# Side-chain recognition between a minibinder and a Weeksellaceae mobilization protein

A lone tryptophan marks one end of the binding site on the target, a mobilization protein from Weeksellaceae. From it runs a helical strip of leucines and isoleucines, bordered by charged side chains. A 91-residue minibinder lies along this strip, engaging it mainly through helices 1 and 3. The structures and binding effects described here, however plausible, are computed rather than measured.

Target sequence: MKRNKKIEIRVSENEKKMISDKAERTGLKTSEYIRKSSLDKSLNFRFSKEEIEAWKNLTFISTALRNLTNILSKENREELISELKNINEQIKVEIQKFLR

Starting binder: FSVPKMFADVIDVLAAIAEALKALLLLPPSESDKIDRAIRKAARKRKKYREKYGEEYEKTDDPEDKKIIAEVLEDLEELGELLERLLEKRA

Folding the sequences together gives this model.
């Protein structure tokens, strides 16, 4: 009975996906995650350009790793080596961002 | 020794690192234990495979295979150093 009001927000497609990922990792539904996060007085729902970029890069890396897993049985050894080296370098770059 | 199996093991490490970095990015400070567990999981996988392929390097006679294993070992060592620095920064 106490929760009978709605709030609507506009977000970019990337922001929507990032908010959904945050909620999933905390084990909360998206609406509950938004409500709890906004009621924490220190939170801001706007994501920095750097945070969105890091999330996009990590999501790309996760997708690339799944694709590599799917083609491990391929006979082209040099292609696999090249792709794996590329992903390894991308992960090192992402780790360095957290080490600032 | 199998090159595809070695690549699967490297992918396993990189995936665990990506998951740890996502946890760092997405989880609030109140979930610090989950973040630290994800980083330590990646560090354990890295250590396990570094040891496994260190042994494979010594057992392998084919020069082309030794070269690939050596490259993987170098990558695993660099990743291990970065993971240690990440844990130290969080301590």
């Amino acid at each position: 009975m106490k929760r009978n009001k709605k709030i609507e927000i506009r977000v970019s497609e990337n922001e929507k996906k990032m908010i959904s990922d945050k909620a999933e990792r905390t084990g909360l539904k998206t609406s509950e995650y938004i409500r709890k996060s906004s009621l924490d007085k220190s939170l801001n729902f706007r994501f920095s350009k750097e945070e969105i970029e890091a999330w996009k890069n990590l999501t790309f890396i996760s997708t690339a790793l799944r694709n590599l897993t799917n083609i491990l049985s391929k006979e082209n050894r040099e292609e696999l080596i090249s792709e794996l080296k590329n992903i390894n370098e991308q992960i090192k770059v992402e780790i360095q961002k957290f080490l600032r | 020794f199998s090159v595809p199996k070695m690549f699967a093991d490297v992918i396993d490490v990189l995936a665990a690192i990506a998951e740890a970095l996502k946890a760092l990015l997405l989880l609030p400070p109140s979930e610090s234990d989950k973040i630290d567990r994800a980083i330590r999981k990646a560090a354990r996988k890295r250590k396990k495979y570094r040891e496994k392929y260190g042994e494979e390097y010594e057992k392998t006679d084919d020069p082309e295979d030794k070269k690939i294993i050596a490259e993987v070992l170098e990558d695993l060592e660099e990743l291990g150093e970065l993971l240690e620095r990440l844990l130290e920064k969080r301590a």

Each mutant is made from the template, the best design so far, and compared with it. All mutations are in the binder.

(1) F7W and D65Y replace a helix 1 phenylalanine resting on target L80, I81 and L84 and a helix 3 aspartate paired with target R77. Relative to the template, they greatly weaken the predicted association. No reliable binding arrangement emerges, so contacts cannot show whether the larger ring or the loss of the acid is responsible.

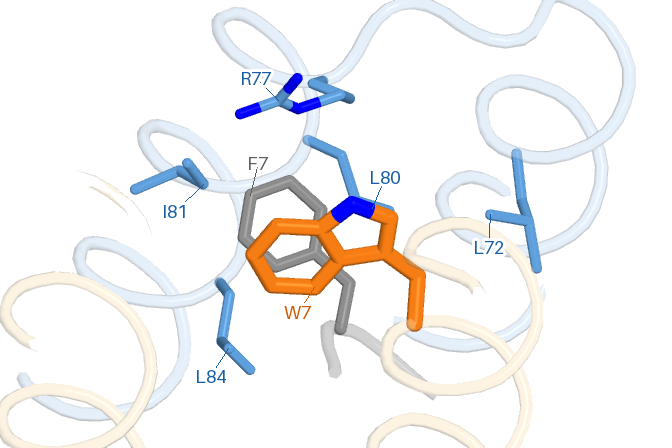
F7W, with the old side chain in gray, the new in orange, and target L72, R77, L80, I81 and L84 in blue. Each close-up shows one of several predicted models, with close polar atoms joined by dashes; some don't hold up in repeat predictions, and the text doesn't count them.

(2) L21Y alters a helix 1 leucine seated among target L58, E94, I95 and F98, and K89R a helix 3 lysine hydrogen-bonded to the target backbone at F98 and L99. Predicted affinity turns out far lower. Y21 hydrogen-bonds to E94 but leaves I95, R89 loses the backbone bonds, and the binder shifts. The tyrosine may be too bulky for this seat, though either mutation could contribute.

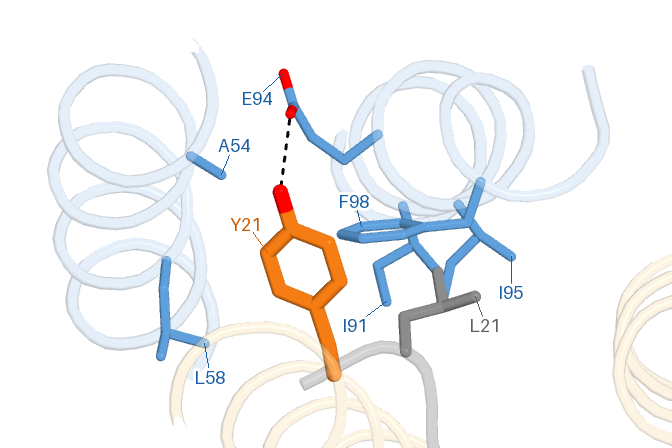
L21Y among target A54, L58, E94, I95 and F98.

(3) F7W again changes the ring against target L80, I81 and L84, now with L27E at a loop residue touching target R25. The complex is expected to form less readily. W7 keeps those three neighbours and E27 forms a salt bridge with R25, but binder E19 loses its own bridge to R25 and binder I11 parts from target L65 and L72. Plausibly, one ion pair merely replaces another while the indole disturbs nearby packing.

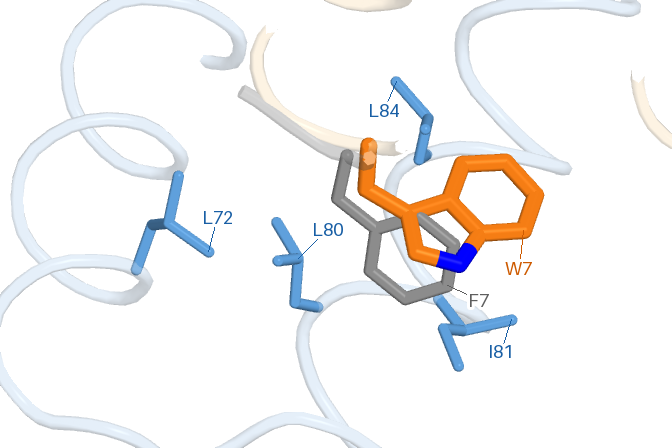
F7W beside target L72, L80, I81 and L84.

(4) E19K and E78H remove glutamates on helices 1 and 3 that pair with target R25 and K92, respectively. Much weaker binding is computed. The mutant cannot be placed with confidence, but the likely cost is electrostatic: two attractions disappear, and a lysine would face an arginine.

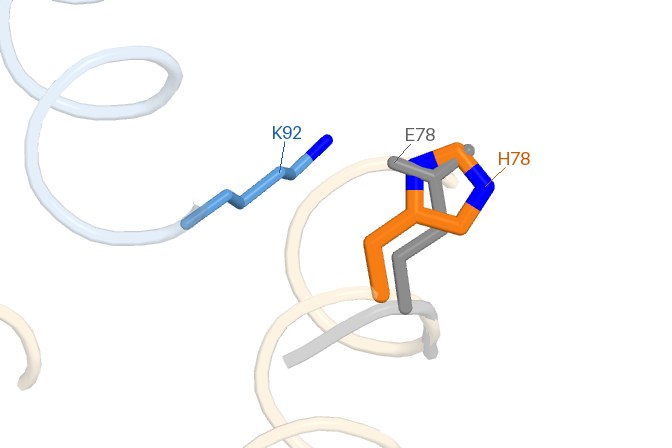
E78H near target K92, with the mutant laid onto the template's pose.

(5) K22F replaces a helix 1 lysine lying against target L58 and the like-charged R25, and E31F a loop glutamate with no steady target contact. Affinity is predicted to increase, and the mutant becomes the template. F22 meets R25, L58 and the target's tryptophan, W55, while binder F31 and L27 both reach target T26. Relief of repulsion and added nonpolar contact probably help, although the two mutations cannot be credited separately.

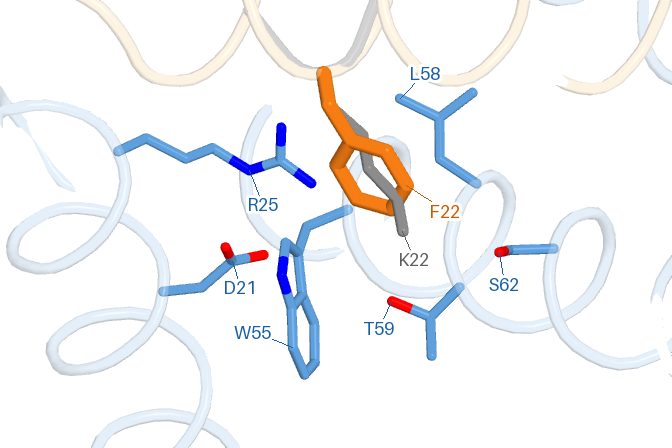
K22F among target R25, W55, L58 and T59.

(6) L21M changes the leucine held by target L58, E94, I95 and F98, and P28R a loop proline touching target L43. The prediction is sharply reduced binding. With no dependable model of the complex, the cause remains open. Both new residues are more flexible than the old, and the arginine adds positive charge to a loop near target R25.

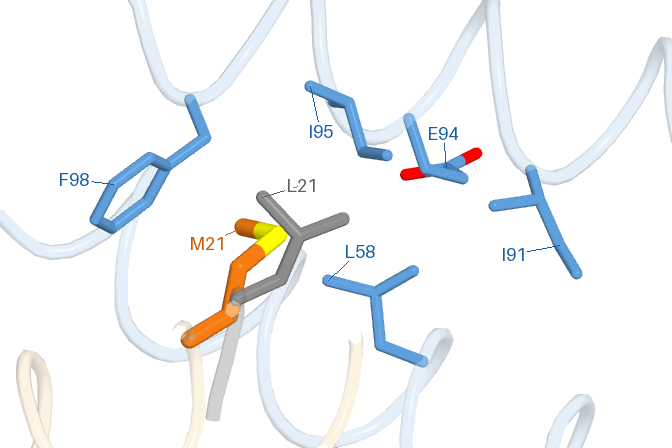
L21M with target L58, I91, E94, I95 and F98.

(7) D36N alters a helix 2 aspartate with no lasting target contact, and D75I a helix 3 aspartate against target N88. Relative to the template, the pair strengthens the modelled association, and both mutations are carried forward. N36 still has no steady partner, whereas I75 touches target L84 as well as N88, and binder E71 and E78 gain contacts nearby. Extending the nonpolar face is the likelier explanation, though an indirect effect of D36N is not excluded.

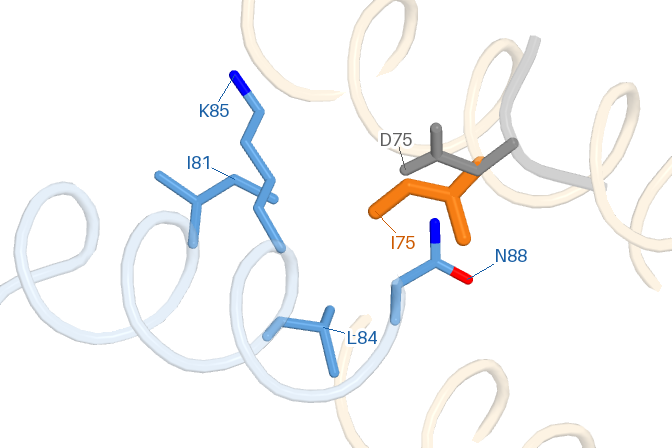
D75I beside target I81, L84, K85 and N88.

(8) A18K lengthens a helix 1 alanine that only grazes target S62 and I91, and I68L reshapes a helix 3 contact with target I81. Computed affinity turns out essentially unchanged, so the template stays. K18 reaches target I61 and hydrogen-bonds to S62, while L68 touches target R77 and I81. The new bond may only repay the cost of taking lysine out of water.

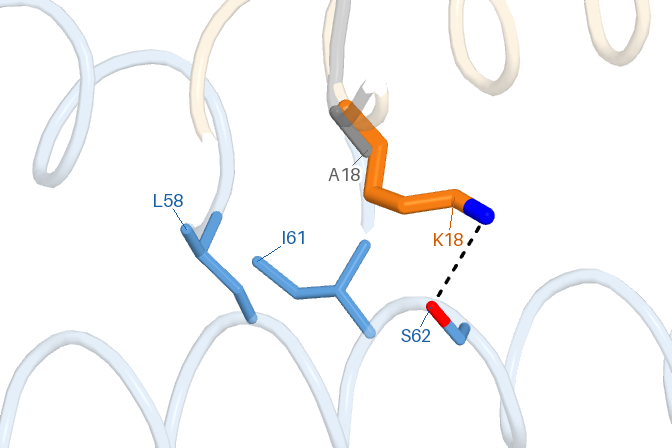
A18K near target L58, I61 and S62.

(9) I17T shortens a helix 1 residue lying on target I91 and I95, and R85Q neutralizes a helix 3 arginine against target L99. The complex is predicted to form about as readily, and neither mutation is kept. T17 retains only I91, and Q85 still touches L99. New contacts from binder I11, L14 and I75 may offset the lost packing.

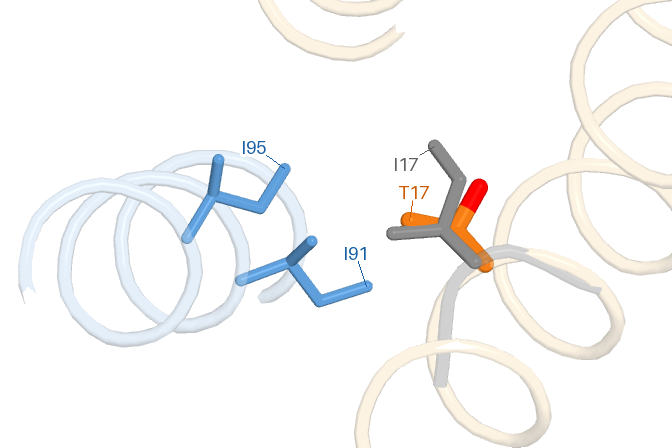
I17T beside target I91 and I95.

(10) L21D puts an acid in place of the leucine among target L58, E94, I95 and F98, while E64Q neutralizes a helix 3 glutamate close to target E78. The computed result is weaker binding. D21 hydrogen-bonds to the I95 backbone but loses F98, and Q64 just brushes target R77. A carboxylate among nonpolar groups, and next to E94, probably costs more than easing the repulsion at position 64 returns.

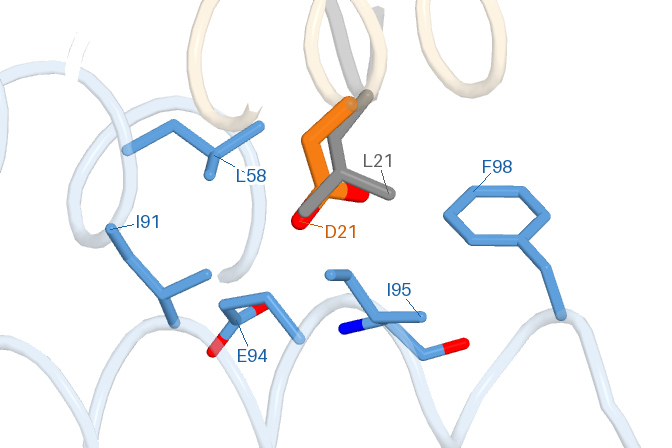
L21D among target L58, I91, E94, I95 and F98.

(11) I68D and L82V alter two helix 3 residues, the first against target I81 and the second against target K92 and I95. Affinity is expected to stay roughly where it is, and the template is retained. D68 trades its packing for a salt bridge with target R77, and V82 keeps only I95. Gains and losses may cancel, with position 68 apparently able to use either a nonpolar or a charged partner.

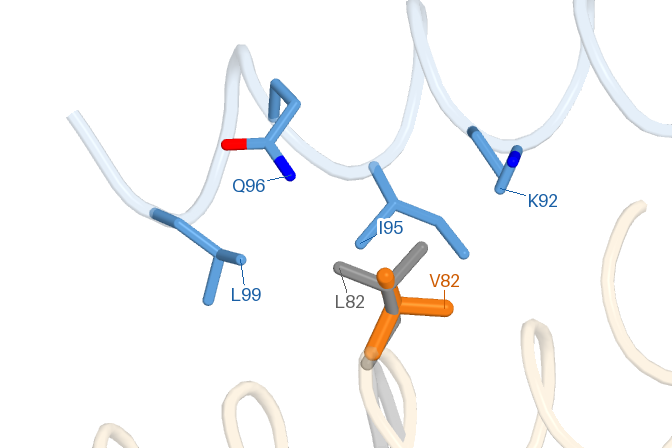
L82V with target K92, I95, Q96 and L99.

(12) L24F enlarges a helix 1 leucine touching target F98, and I75E restores an acid where isoleucine meets target L84 and N88. The pair is predicted to reduce binding severely. F24 stays on F98, and binder E75 keeps L84 and hydrogen-bonds to N88, but binder I11, I17 and E19 each lose a contact. Charge beside the nonpolar strip, a ring that unsettles helix 1, or both could be responsible.

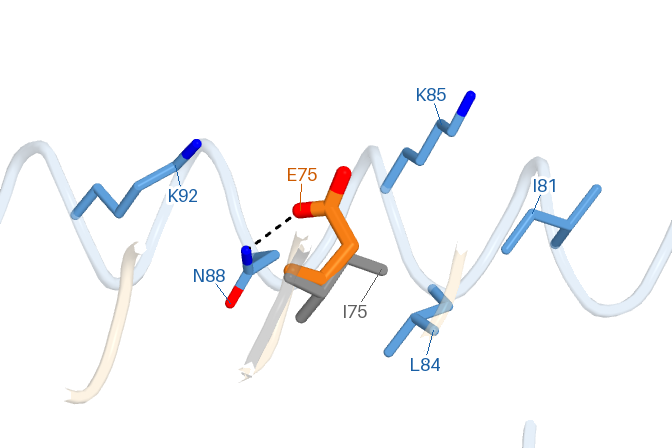
I75E among target I81, L84, K85, N88 and K92.

(13) L24Y changes the same leucine on target F98, and L79Q a helix 3 leucine in glancing contact with target N88, I91, K92 and I95. Relative to the template, they weaken the predicted association. Y24 keeps F98 and Q79 hydrogen-bonds to N88, while binder E19 and F22 lose their hold on target R25. Both aromatic replacements at 24 thus accompany lost contacts along helix 1, suggesting that leucine fits better, although neither is tested alone.

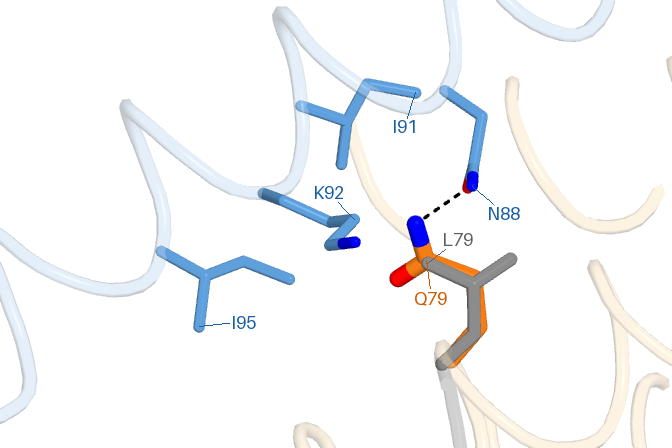
L79Q near target N88, I91, K92 and I95.

(14) F22V removes the ring against target R25, W55 and L58, and L27R replaces the loop leucine on target R25 and T26. Modelled affinity turns out about the same, leaving the template in place. V22 touches only L58, R27 sits near the like-charged R25, and binder E19, F31 and K34 lose contacts. These losses do not explain the outcome, which cautions against regarding the F22 ring as essential.

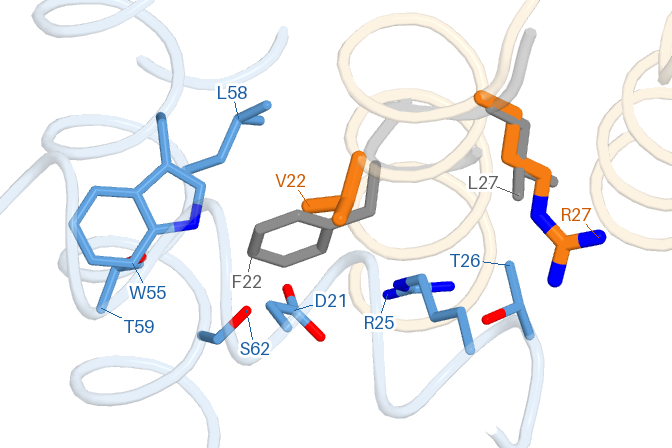
F22V and L27R with target R25, T26, W55 and L58.

(15) F7N replaces a ring now surrounded by target L72, R77, L80, I81 and L84, and L82I alters the leucine on target K92 and I95. The complex is predicted to form far less readily. N7 reaches only L84, while I82 keeps both partners, though binder L86 loses target I95 and F98. The likeliest cause is that a small amide cannot cover the hydrophobic patch occupied by phenylalanine.

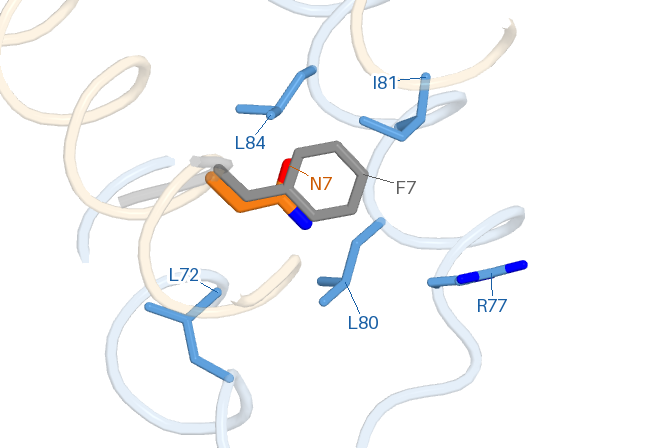
F7N among target L72, R77, L80, I81 and L84.

(16) I17R replaces the isoleucine on target I91 and I95, and K89E reverses the charge of a lysine now hydrogen-bonded to the target backbone at L99 and R100. Far weaker binding is computed. R17 hydrogen-bonds to target N88 but leaves I95, and E89 touches L99 without the backbone bonds. Glutamate cannot donate to carbonyl oxygens, and arginine probably suits the nonpolar strip poorly, so both may contribute.

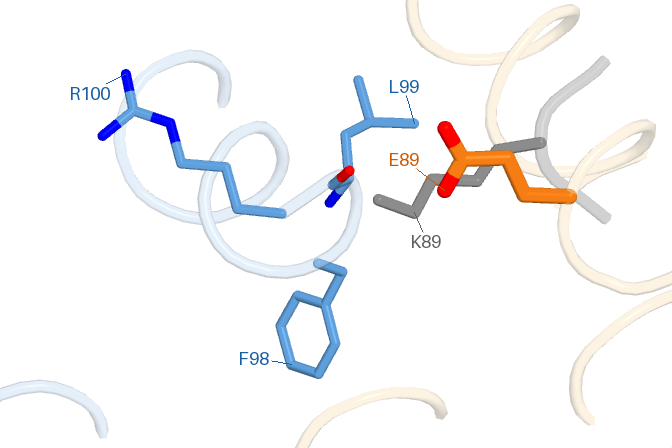
K89E beside target F98, L99 and R100.

The best design overall is mutant 7, which carries K22F, E31F, D36N and D75I. It is predicted to bind far better than the starting binder, and its interface is modelled with confidence.

Final binder: FSVPKMFADVIDVLAAIAEALFALLLLPPSFSDKINRAIRKAARKRKKYREKYGEEYEKTDDPEDKKIIAEVLEILEELGELLERLLEKRA

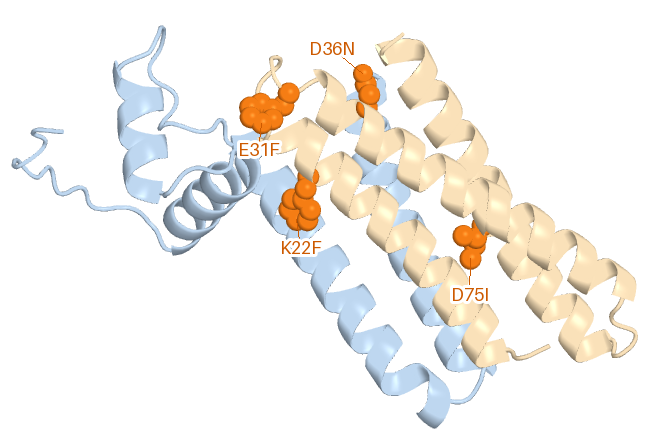
The whole final complex, with the target in pale blue, the binder in pale orange and side chains that differ from the start as orange spheres.

The predictions favor a continuous nonpolar face on binder helix 1, running from F7 through V10, I11, L14, I17 and L21 to L24, L25 and L26, supported by I75, L82 and L86 on helix 3. Since every mutant carries two changes, preferences at single positions are inferences. Fit appears to matter more than bulk: phenylalanine is favored at 7, leucine at 21 and 24, and isoleucine rather than an acid at 75. Position 22 suits a nonpolar side chain, which need not be aromatic, while 18, 68 and 85 allow some variety.

Around this face, the predictions favor binder acids at 19 and 78, opposite target R25 and K92, and a lysine at 89 to bond with the backbone at the target's C-terminal end. They disfavor oversized rings or charged groups within the nonpolar face, and a new hydrogen bond seldom appears to make up for the packing it displaces.